The target is an RNA pyrophosphohydrolase from Actinomycetes, with the sequence: MSVPGVTPVSSRNRSPRPPVPHAAVGVGVIVLGDEGLLLGRHRRGTLELPGGTVEAGESLERTAVRELAEETGLVARTEDVRLLGTLVDHVEDVVRVTVGAVVTAWHGRPATQPDERVGDWAWYPLDRLPDGLFVCSAQILTAWRPGLPIDHAPAHFTPYA
The binder is a nanobody (VHH), with both chains numbered sequentially as shown, and its starting sequence is: QVQLVESGGGLVQAGDSLTLSCAASGRTLLINVMGWFRQHPGKEREFVASILWFLDESYYADSVKGRFTISRDDVKNMVYLQMNSLKPEDTAVYYCAARLSLRDAKLREYYKYWGQGTQVTVSS
Every structure, contact and binding outcome described here is computed by a predictive model, and none has been measured.

The first variant combines N32Q in CDR1 with S101G and Y110H in CDR3. Per the model, binding moves neither clearly up nor down, so the starting design remains the parent. In the parent, N32 packs against the target's L32 and hydrogen-bonds to its R145; Q32 keeps only the packing. S101 uses its side chain to reach the backbone of target L32 and also touches G33 and D34, whereas G101 bonds to D34 through its own backbone. Residue 110 stays at the margin, near D34. New contacts, including a salt bridge from binder R99 to target D34, may offset the losses.

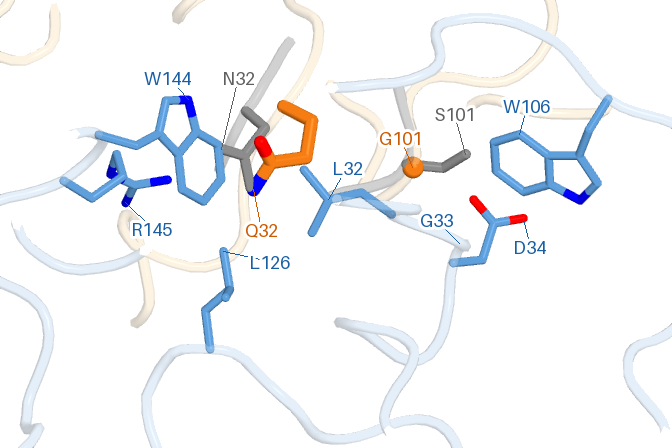
The N32Q + S101G change, old side chains in gray and new ones in orange, beside target residues L32, D34 and R145 in blue. In every panel, a dashed line is a polar contact in that particular model; only those that persist from model to model count as bonds in the text.

The next variant pairs L29S in CDR1 with D104G in CDR3. It shows sharply reduced predicted binding, and the parent stays. Parent L29 packs on target D127 and bonds through its backbone to R145, while D104 pairs backbone to backbone with T104. The model gives no dependable placement for the variant, so its new contacts are unknown. One inference is that serine, small and polar, is a poor substitute for leucine's greasy bulk, though the two changes are not separated.

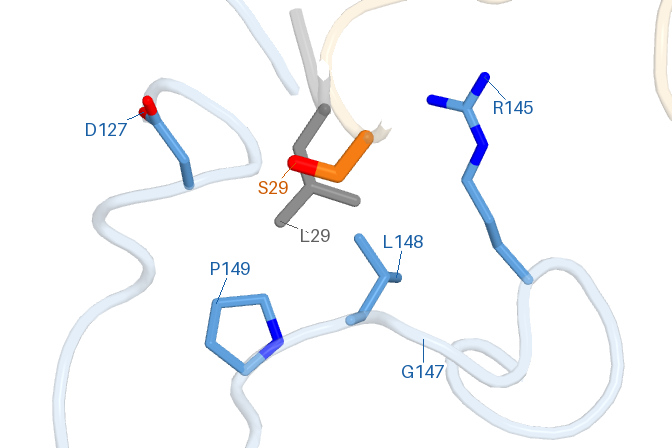
The L29S change, with target residues D127, R145 and L148.

L55A in CDR2 then joins S101P and Y110L in CDR3. This variant's affinity probably sinks far below that of the parent, which is kept. L55 packs on target R82, S101 makes its hydrogen bond and packing around L32 to D34, and Y110 has only a marginal contact with D34. No reliable interface is predicted afterwards. Alanine offers less surface than leucine, and proline lacks serine's hydroxyl, so lost contact at either position is a plausible but unproven cause.

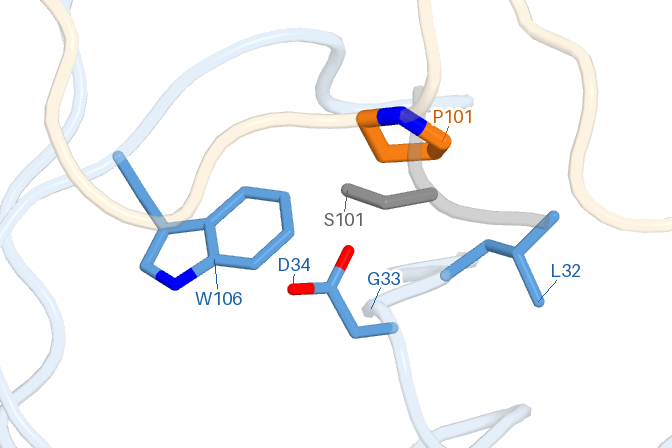
The S101P change, with target residues L32, G33, D34 and W106.

Another variant carries T28S in CDR1 with S101N and R103L in CDR3. With these changes, binding is presumably greatly reduced, and the parent is unchanged. T28 sits at the edge of the contact with target R145. R103 matters more in the parent: its side chain bonds to the backbone of W106 and packs on that residue's ring. Leucine cannot make that hydrogen bond, which may contribute to the loss, but the variant's pose is too uncertain to show what replaces it.

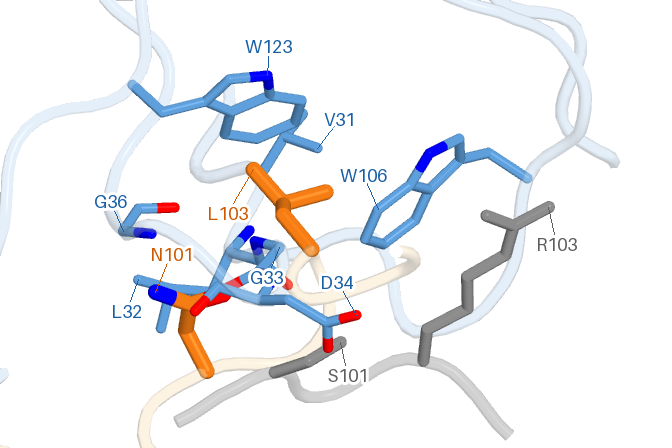
The S101N + R103L change, laid onto the pose of the earlier design, with target residues L32, D34 and W106.

I31H in CDR1 is tried with Y110N in CDR3. My read is a probable large loss in affinity, so neither change is carried forward. I31 meets target R145 through a backbone hydrogen bond, and Y110 lies on the fringe near D34. Histidine could in principle keep a backbone bond, but it swaps a greasy side chain for a polar ring, which may disturb the loop. With no confident model of the variant, this remains a guess.

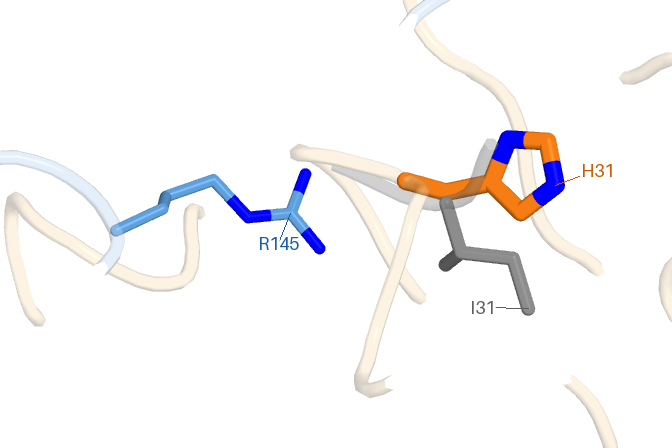
The I31H change, with target residue R145.

The following variant joins L29I in CDR1 to R103P in CDR3. The verdict is an impaired binder, by prediction, and the parent stands. I29 keeps its packing on target D127 and its backbone bond to R145, and adds contact with L148. P103 still packs on W106 but loses the hydrogen bond to its backbone, as expected of a side chain with no polar group. Nearby, L30 loses D127 and I31 loses R145, while S101 gains a bond to D34. The loss at 103 is the likelier reason, though not an isolated one.

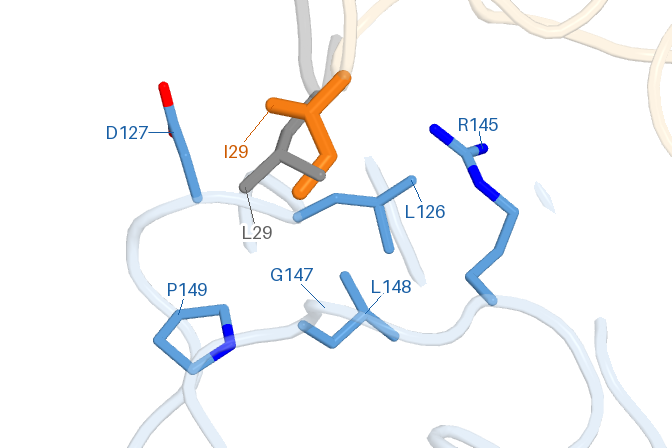
The L29I change, with target residues D127, R145 and L148.

R27Y in CDR1 comes next, together with F54L in CDR2. Per the model, binding moves far downward, and the parent is retained. R27 forms a salt bridge with target D127, despite the like charge of R128 close by, and F54 packs on W144. Tyrosine has no positive charge to offer D127, and leucine gives up an aromatic ring beside tryptophan. Either could explain the drop, but the variant's own contacts cannot be trusted.

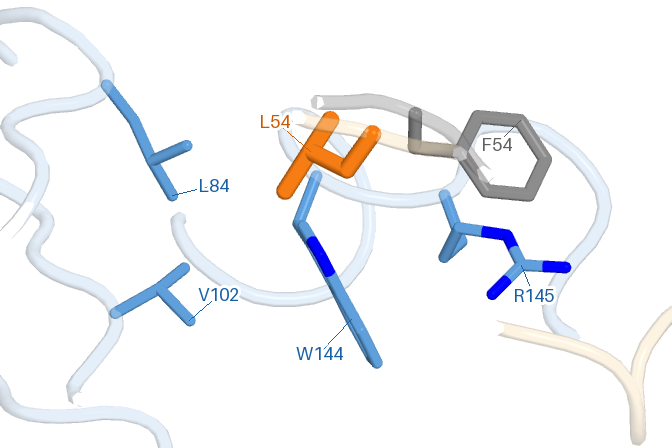
The F54L change, with target residues L84, V102, W144 and R145.

R27K and I31F in CDR1 are then combined with L100I in CDR3. The variant shows reduced predicted binding to the target, so the parent holds. K27 preserves the salt bridge with D127. F31 loses the backbone bond to R145 and scarcely meets it. L100 packs on target G36 and L126, while I100 shifts to L32; L29 also gains L148. Since the charge at 27 survives, the changes at 31 and 100 seem the likelier source of the loss.

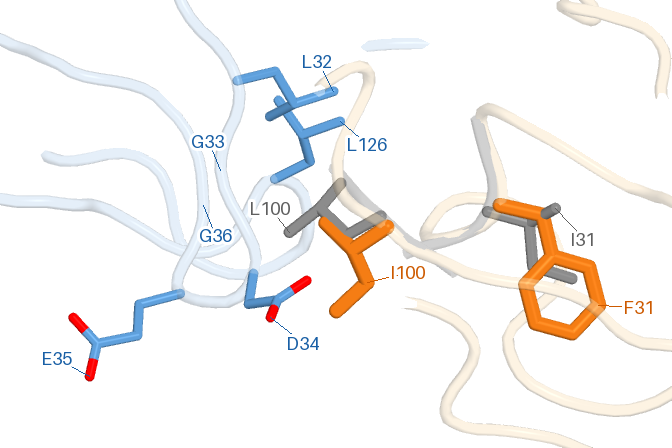
The L100I + I31F change, with target residues L32, G36 and L126.

Another triple variant has L29A in CDR1, L55F in CDR2 and Y110V in CDR3. Its affinity probably sinks far below the parent's, and the parent does not change. L29's packing on D127 and L55's on R82 are both at stake, with Y110 peripheral. No firm pose emerges. Alanine's small side chain leaves less to bury at 29, and phenylalanine's bulk may not suit 55; the data cannot divide the blame.

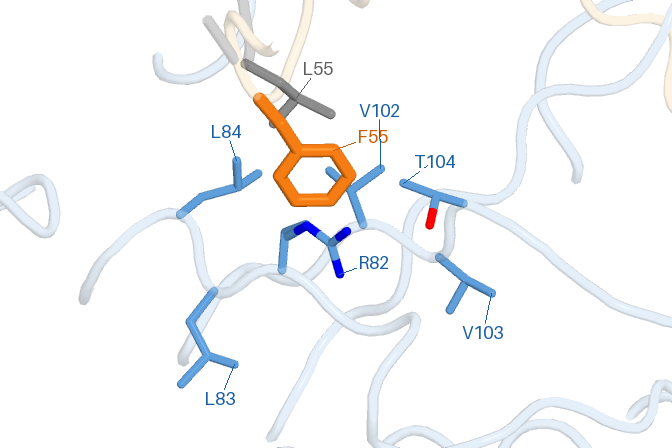
The L55F change, laid onto the pose of the earlier design, with target residues R82, V102 and T104.

R27Y returns in the next variant, now beside L55R in CDR2. With both applied, binding is presumably greatly reduced, and the parent remains. Tyrosine again removes the positive partner of target D127. At 55, arginine replaces a neutral leucine that packs on the target's R82, so two positive charges may now repel. That fits the outcome, although no trustworthy interface is predicted to confirm it.

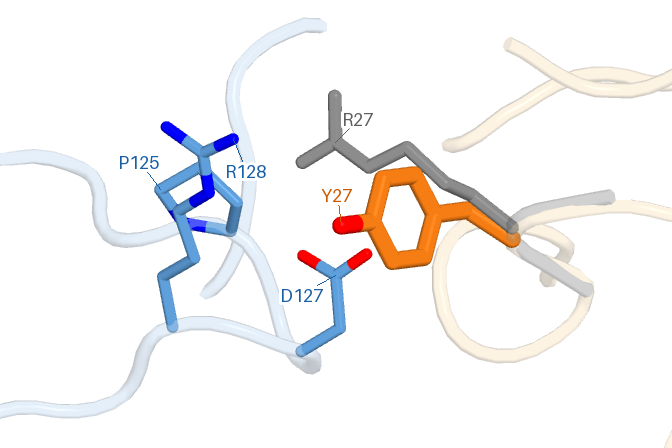
The R27Y change, laid onto the pose of the earlier design, with target residues P125, D127 and R128.

L29Y in CDR1 is paired with S101L in CDR3. My read is again a probable large loss in affinity, with the parent kept. L29 touches D127 and bonds to R145 in the parent, and S101 bonds to the backbone of target L32. Tyrosine is larger than leucine and may not fit the same space, while leucine at 101 cannot supply a side-chain hydrogen bond. The variant's pose is unresolved.

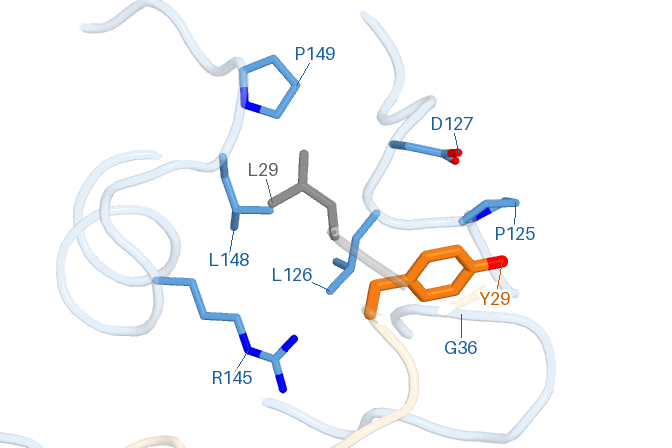
The L29Y change, with target residues L126, D127, R145 and L148.

Three CDR3 changes come together in L100V + S101N + Y110F. The verdict is an equivalent binder, as predicted, and the parent is not replaced. V100 leaves target G36 and L126 and packs on D34. N101 gives up the bond to L32's backbone but keeps G33 and hydrogen-bonds to D34, as its polar side chain allows. F110 has no steady contact. The new bond at 101 may compensate for what is lost.

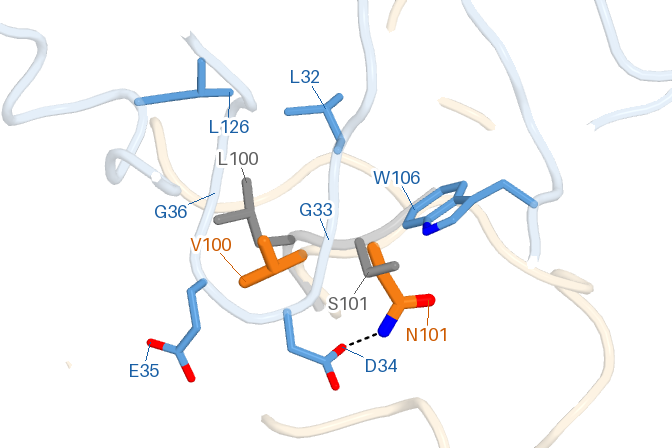
The L100V + S101N change, with target residues G33, D34, G36 and L126.

L52F and F54L in CDR2 now accompany S101R in CDR3. Per the model, binding moves far downward, so the parent persists. L52 only grazes target T104, F54 packs on W144, and S101 sits against L32, G33 and D34. Arginine is much larger than serine and may not fit there, even with acidic D34 nearby; losing the ring at 54 could also hurt. No dependable contacts are available to decide.

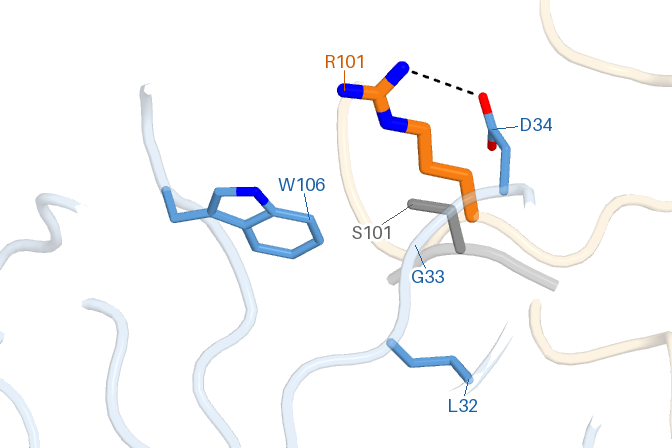
The S101R change, with target residues L32, G33, D34 and W106.

F54V and L55G in CDR2 are joined by L100Y in CDR3. The variant shows reduced predicted binding, and the parent is again kept. Y100 gathers contacts, packing on target L32, D34, G36 and L126 and bonding to L126's backbone. V54 still packs on W144 and adds R145. G55, however, has no side chain to place on R82, and L29 and L30 lose contacts with R145 and D127. The lost packing at 55 may outweigh the gains at 100.

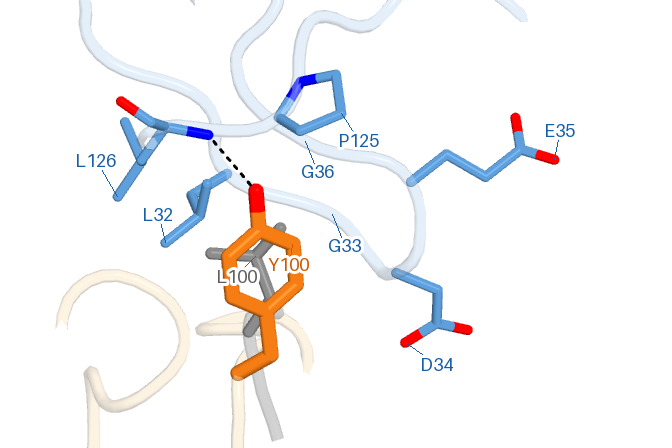
The L100Y change, with target residues L32, D34, G36 and L126.

L52I in CDR2 is combined with S101G and D104G in CDR3. This variant's affinity probably rises far above the parent's, and all three changes are carried forward in a new parent. I52 now packs on target T104, which L52 only grazed. G101 swaps a side-chain bond for a backbone pairing with G33, while G104 loses its steady pairing with T104. F54 gains L32, L100 gains D34, and R99 forms a salt bridge with D34, though I31 loses R145. Glycine's small size and flexibility may let CDR3 settle more closely, but no single change can be credited.

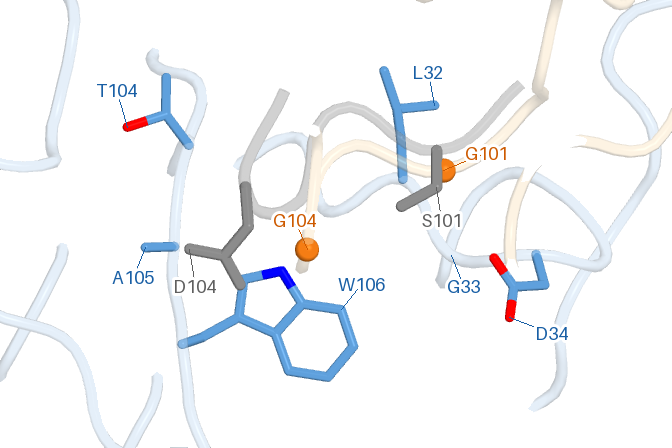
The S101G + D104G change, with target residues L32, G33, D34 and T104.

Starting from this new parent, V33A in CDR1 is tried with D56G and S58T in CDR2. Binding is presumably reduced, and the new parent stays. None of the three residues has steady contact with the target before or after, so any effect must be indirect. F54 loses target L84, R99 loses its salt bridge with D34, and R103 loses its bond to W106's backbone. The contacts do not show which change causes this.

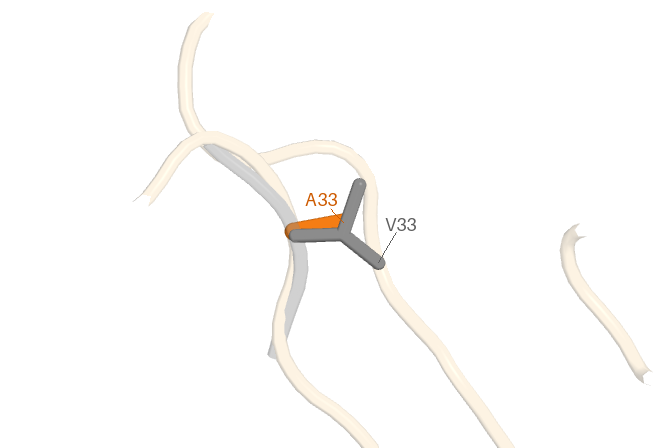
The V33A change, with no target residue close enough to be drawn.

The last variant places R99Q and L107P in CDR3. My read is a probable gain in affinity, so both changes join the parent. Q99 gives up the salt bridge with target D34, as an uncharged side chain must, and residue 107 has no steady contact in either form. Elsewhere, L30 adds packing on P125 and L126, and L102 gains a backbone bond to W106, against lost contacts from N32, F54 and L55. The extra greasy packing at L30 may help, but the two changes are not separated.

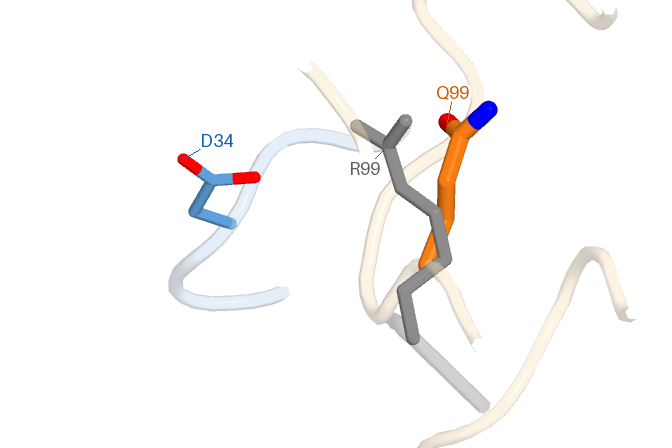
The R99Q change, with target residue D34.

The best design overall is this last one, carrying L52I + S101G + D104G + R99Q + L107P, and its predicted binding is far stronger than the starting design's: QVQLVESGGGLVQAGDSLTLSCAASGRTLLINVMGWFRQHPGKEREFVASIIWFLDESYYADSVKGRFTISRDDVKNMVYLQMNSLKPEDTAVYYCAAQLGLRGAKPREYYKYWGQGTQVTVSS

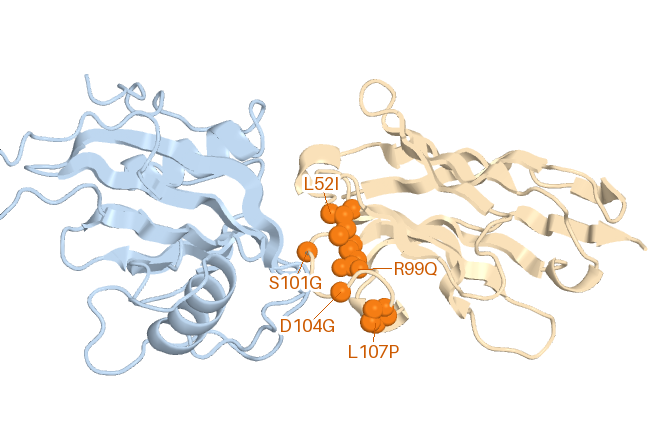
The whole final complex, with the target in pale blue, the binder in pale orange and the side chains that differ from the start as orange spheres.

Taken together, the predictions favor a binder that meets this target with greasy side chains, framed by a few well-placed charges. In CDR1, position 29 favors leucine: serine, alanine and tyrosine each appear in variants with large losses, and isoleucine in one with a plain loss, always alongside other changes. Position 27 calls for a positive charge facing target D127; lysine keeps that contact, while both tyrosine variants fall sharply. In CDR2, phenylalanine at 54 suits target W144, and leucine at 55 suits R82; every variant replacing either is predicted to be weaker, though never with that change alone. E57, never altered, holds a salt bridge with R82.

In CDR3, position 101 seems to want something small or able to pair with the target's G33 and D34. Glycine appears in a neutral and an improved variant, asparagine in a neutral and a poor one, and proline, leucine and arginine only in poor ones. R103 is best left alone, since both replacements accompany losses. The salt bridge from R99 to D34 looks dispensable, as the best design lacks it. What to avoid, then, is shrinking or adding polarity at 29, removing the charge at 27, and placing bulk at 101. Because the changes nearly always came in groups, these remain leanings, not rules.